# Reshaping a minibinder for a DUF302 protein

An arginine, long and positively charged, stands at one end of a helical binding site on the DUF302 domain-containing protein of Mesorhizobium soli. Beyond it lie a glutamate, a patch of alanines and a serine.

The target sequence: MSALTEAKTFTGTKLVYQADLPFDEVLRRFHAQVGHADIPTLARLAVETPDEQAYAREIEARFVGKSGFMLFSEIDHGGWIARFGIRRHAIRLIYGNPLIAITMIREDISAGLFVPVEMLVLDTPDGGTTLSYVQPSSLIAMDRENSALRTAAEALDAKVAALVSTILDS

The starting design, an 82-residue minibinder: SKIEKFRKDLKKILEELKEKAEAGEDADELYKEFDKFLDENEVKFTFKEAMIVILKHRGLKDLDDIDAFVDILMILYEAHLN

Every structure and outcome here is computed, so the effects on binding are plausible estimates rather than measurements. Each round makes one swap in the template, meaning the best design so far, and the swap is kept only if the variant ranks higher.

## Round 1: F47N

F47N ranks lower than the template. Phe47, in binder helix 3, rests against the target's Ser165. Asparagine forms a hydrogen bond there instead, but the binder's neighbouring Thr46 loses its backbone hydrogen bond to Ser165 and its packing against target Leu168 and Asp169. The new bond apparently cannot make up for the looser fit around it.

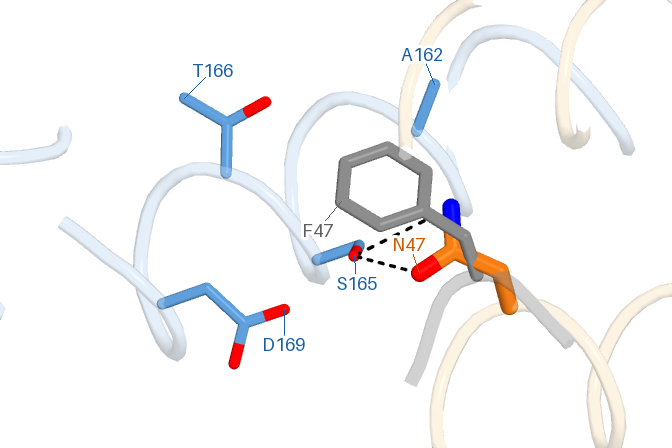
F47N near target Ala162, Ser165, Thr166 and Asp169, with the old side chain in gray, the new one in orange and target residues in blue. Here and below, any dashes link polar atoms that lie close in one sampled model; the description keeps to bonds found in a majority of the models.

## Round 2: K44E

With K44E, the design ranks lower. Lys44, in a binder loop, only grazes the target's Asp169. Glutamate puts a negative charge beside that acidic residue, and binder Thr46 stops packing against it. Repulsion is the likely cause: even a marginal contact can be sensitive to charge.

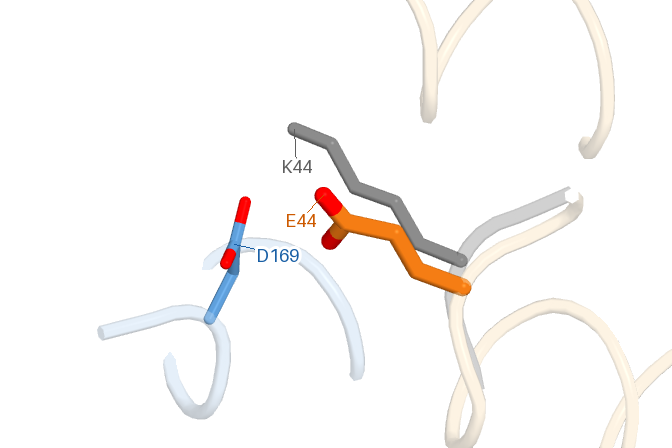
K44E beside target Asp169.

## Round 3: F47Q

F47Q also ranks lower. Glutamine scarcely reaches target Ser165, where phenylalanine sits snugly. Binder Thr46 gains contact with target Tyr17 but suffers the same losses as in round 1. Both amides disturb this region alike, suggesting that the aromatic ring helps seat this end of helix 3.

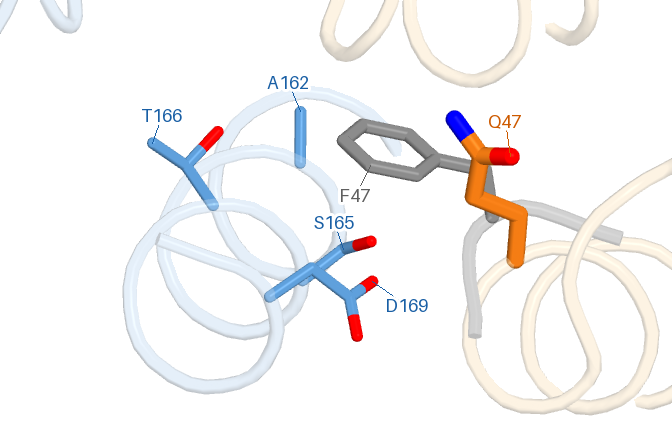
F47Q with target Ala162, Ser165, Thr166 and Asp169.

## Round 4: R58D

The R58D variant ranks far lower. Arg58, in binder helix 3, forms a salt bridge with target Glu154 and lies against target Arg150 despite their shared charge, as the flat ends of arginines can. Aspartate gives up both interactions and brings a negative charge close to Glu154. A new backbone hydrogen bond to target Arg144 seems poor compensation.

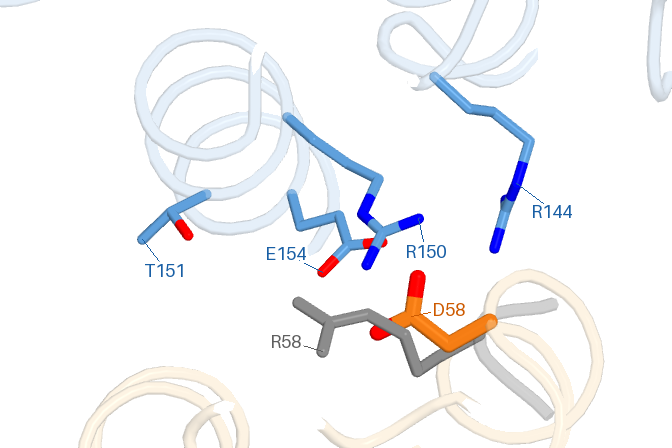
R58D among target Arg144, Arg150, Thr151 and Glu154.

## Round 5: I54L

I54L leaves the ranking about level, so isoleucine stays. Either side chain at this helix 3 position sits against target Asp157 and Ala158, which probably explains the tolerance. Elsewhere, binder Lys44 gains a salt bridge to target Asp169, while binder Thr46 loses its hydrogen bond and packing with that residue.

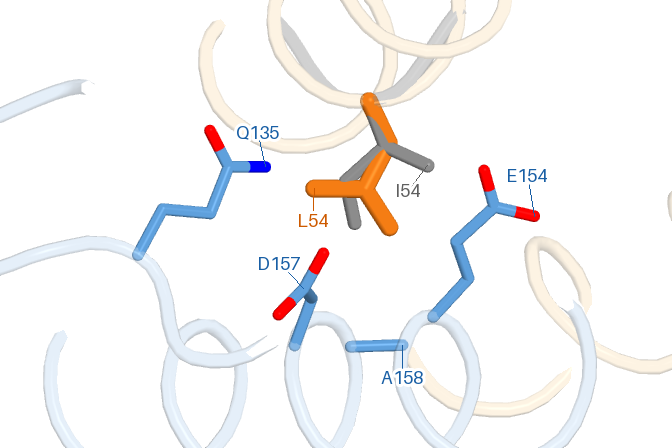
I54L near target Gln135, Glu154, Asp157 and Ala158.

## Round 6: I75R

I75R ranks far lower than the template. Ile75, in binder helix 4, covers target Ala155, Ala158 and Lys159. The variant cannot be placed reliably on the target, so its contacts are unknown. A long, charged side chain plausibly suits neither the nonpolar alanines nor the positive lysine.

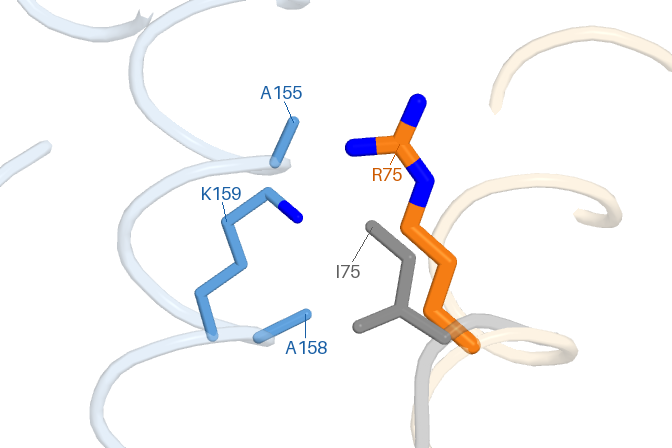
I75R with target Ala155, Ala158 and Lys159.

## Round 7: I75Q

At the same position, I75Q ranks lower. Glutamine keeps contact with target Ala158 and Lys159 and adds a hydrogen bond to the lysine, but no longer meets Ala155. Covering the alanines with hydrocarbon appears to be worth more than the added polar bond.

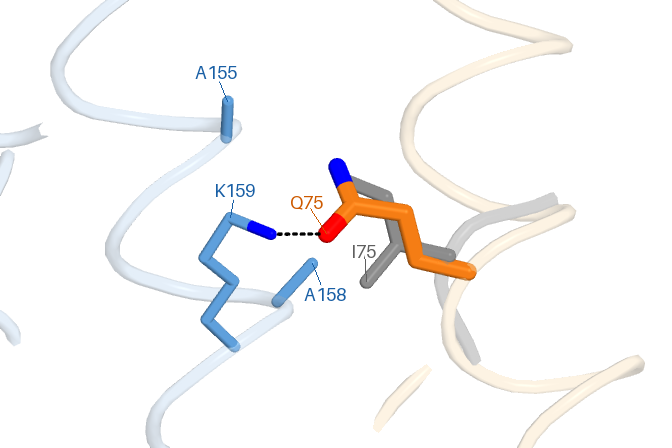
I75Q facing target Ala155, Ala158 and Lys159.

## Round 8: I75F

I75F ranks lower as well. Phenylalanine, like glutamine, touches target Ala158 and Lys159 but misses Ala155, although binder Thr46 gains a hydrogen bond to target Ser165. Since the ring is hydrophobic, shape probably matters too, with branched isoleucine fitting the patch more closely.

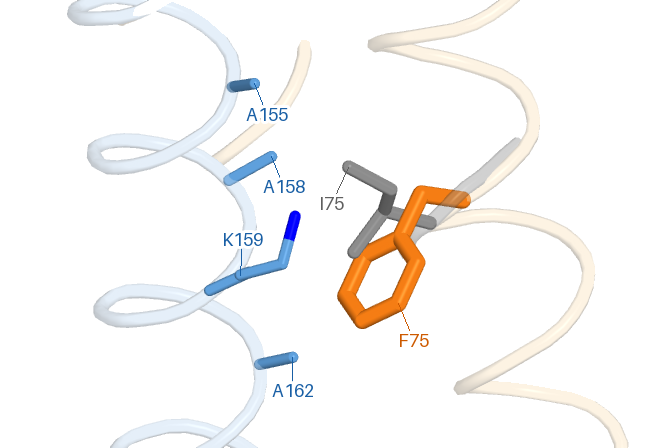
I75F beside target Ala155, Ala158, Lys159 and Ala162.

## Round 9: A68M

The ranking is essentially unchanged by A68M, and the swap is not kept. Ala68, in binder helix 4, just brushes target Thr151, whereas methionine makes fuller contact. Meanwhile, the salt bridge to target Arg150 passes from binder Asp64 to Asp62. The extra packing brings no clear predicted benefit.

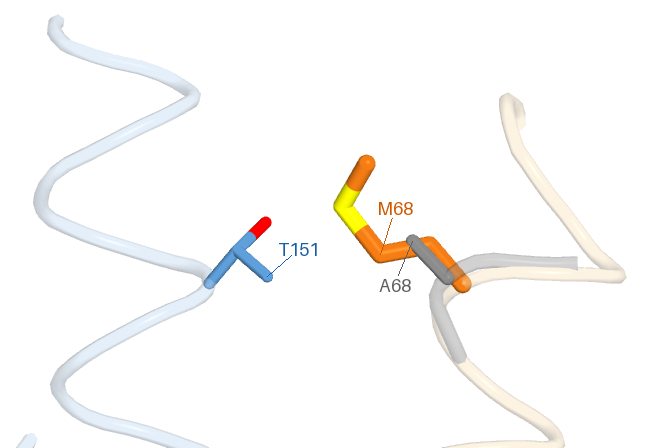
A68M next to target Thr151.

## Round 10: A79I

A79I moves the design lower in the ranking. Ala79, in binder helix 4, makes glancing contact with target Ala162, and isoleucine settles against it more fully. The contacts do not explain the decline, though the larger side chain may crowd the interface.

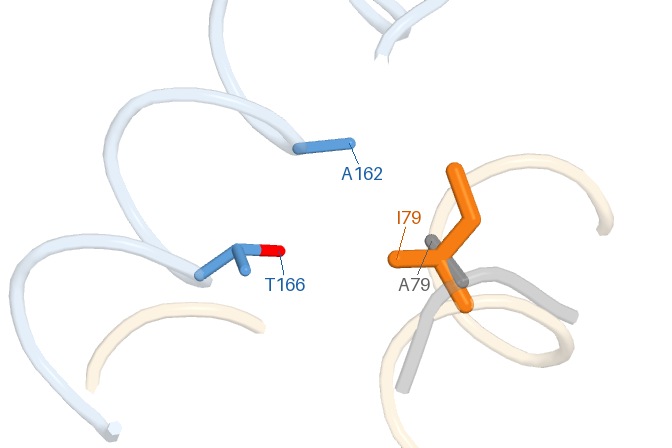
A79I near target Ala162 and Thr166.

## Round 11: L76R

With L76R, the design ranks far lower. Leu76, in binder helix 4, nestles among target Ala158, Ala161 and Ala162, and no dependable arrangement of the complex emerges with arginine. The alanines' methyl groups offer a buried charge no partner, which likely accounts for the drop.

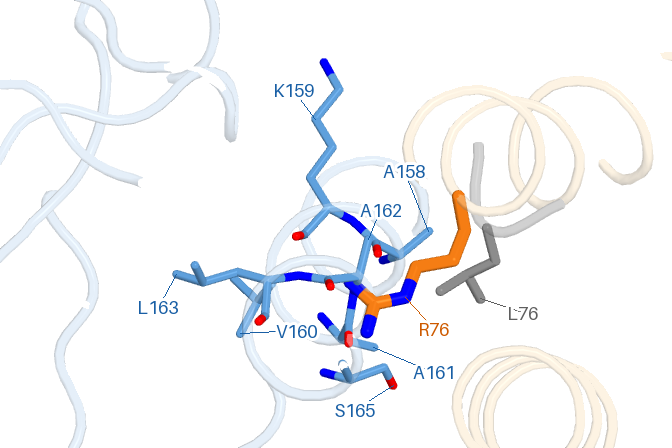
L76R laid onto the template's pose, with target Ala158, Ala161, Ala162 and their neighbours.

## Round 12: H57N

H57N ranks higher and becomes the template. His57, in binder helix 3, lies against target Gln135 and Ser138 and hydrogen-bonds to Ser137. Asparagine trades these for a hydrogen bond to Gln135 and a backbone hydrogen bond to target Arg144. Binder Thr46 also gains a hydrogen bond to target Ser165, while binder Asp64 loses its salt bridge to target Arg150. The compact amide may match this polar region better than the ring does.

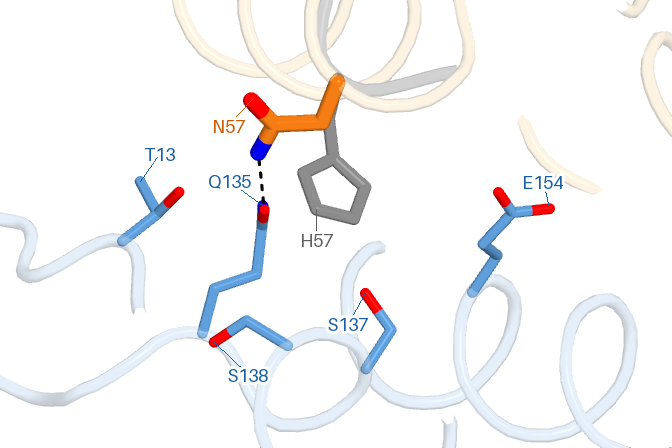
H57N among target Thr13, Gln135, Ser137, Ser138 and Glu154.

## Round 13: E49Q

E49Q ranks higher again and joins H57N in the template. Neither glutamate nor glutamine at this helix 3 position makes lasting contact with the target, although binder Arg58 gains a backbone hydrogen bond to target Arg150. Direct contacts cannot explain the gain. Removing a negative charge may help indirectly.

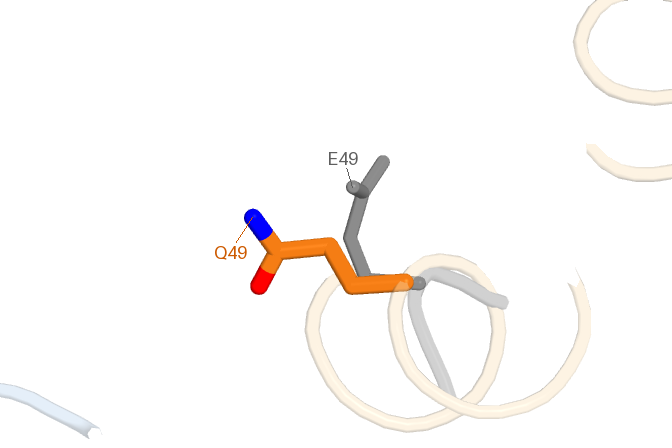
E49Q, with no target residue near enough to be drawn.

## Round 14: R58K

R58K ranks far lower than the H57N+E49Q template. Lysine keeps the salt bridge to target Glu154 and stays near the positive charge of Arg150. However, it loses arginine's packing against Arg150 and the backbone hydrogen bonds to target Arg144 and Arg150. The template's salt bridge from binder Asp62 to Arg150 also disappears. Taken with round 4, this suggests that arginine's flat guanidinium group matters beyond its charge.

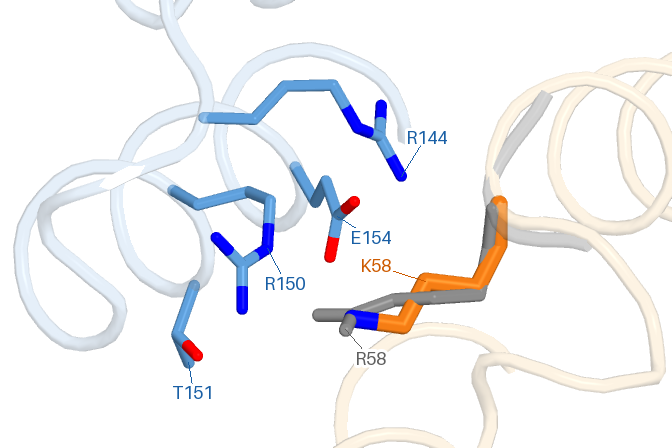
R58K with target Arg144, Arg150, Thr151 and Glu154.

## Round 15: T46H

T46H ranks about level with the template and is set aside. Thr46, in binder helix 3, touches target Ser165 and hydrogen-bonds to it. Histidine keeps the packing, makes a backbone hydrogen bond instead and also reaches target Leu168. The two arrangements seem roughly equivalent.

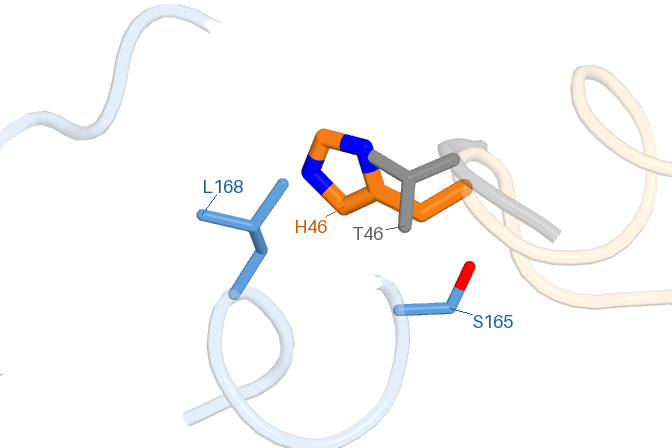
T46H beside target Ser165 and Leu168.

## The resulting design

The best design is H57N+E49Q, which ranks far higher than the start and has a confidently predicted interface.

Its sequence: SKIEKFRKDLKKILEELKEKAEAGEDADELYKEFDKFLDENEVKFTFKQAMIVILKNRGLKDLDDIDAFVDILMILYEAHLN

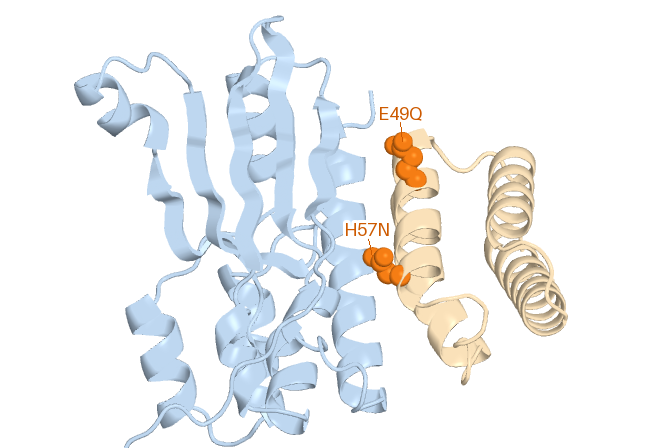
The final complex, with the target in pale blue, the binder in pale orange and the side chains changed by H57N+E49Q as orange spheres.

## What this target wants from a binder

The predictions favor aliphatic side chains from binder helix 4 over the target's alanine patch. Ile75 and Leu76 appear central, with the untested Ile72 alongside. Avoid arginine at 75 or 76, glutamine or phenylalanine at 75, and enlarging Ala79 to isoleucine.

On binder helix 3, they favor arginine at 58, against target Arg150 and Glu154, where neither lysine nor aspartate substitutes. Asparagine is preferred to histidine at 57, and in the final model it hydrogen-bonds to target Thr13, Gln135 and Arg144. Binder position 54 accepts isoleucine or leucine, and position 49 does better with neutral glutamine than with glutamate.

Near target Ser165 and Asp169, the predictions favor phenylalanine over an amide at binder position 47 and lysine over glutamate at 44, while 46 accepts either threonine or histidine.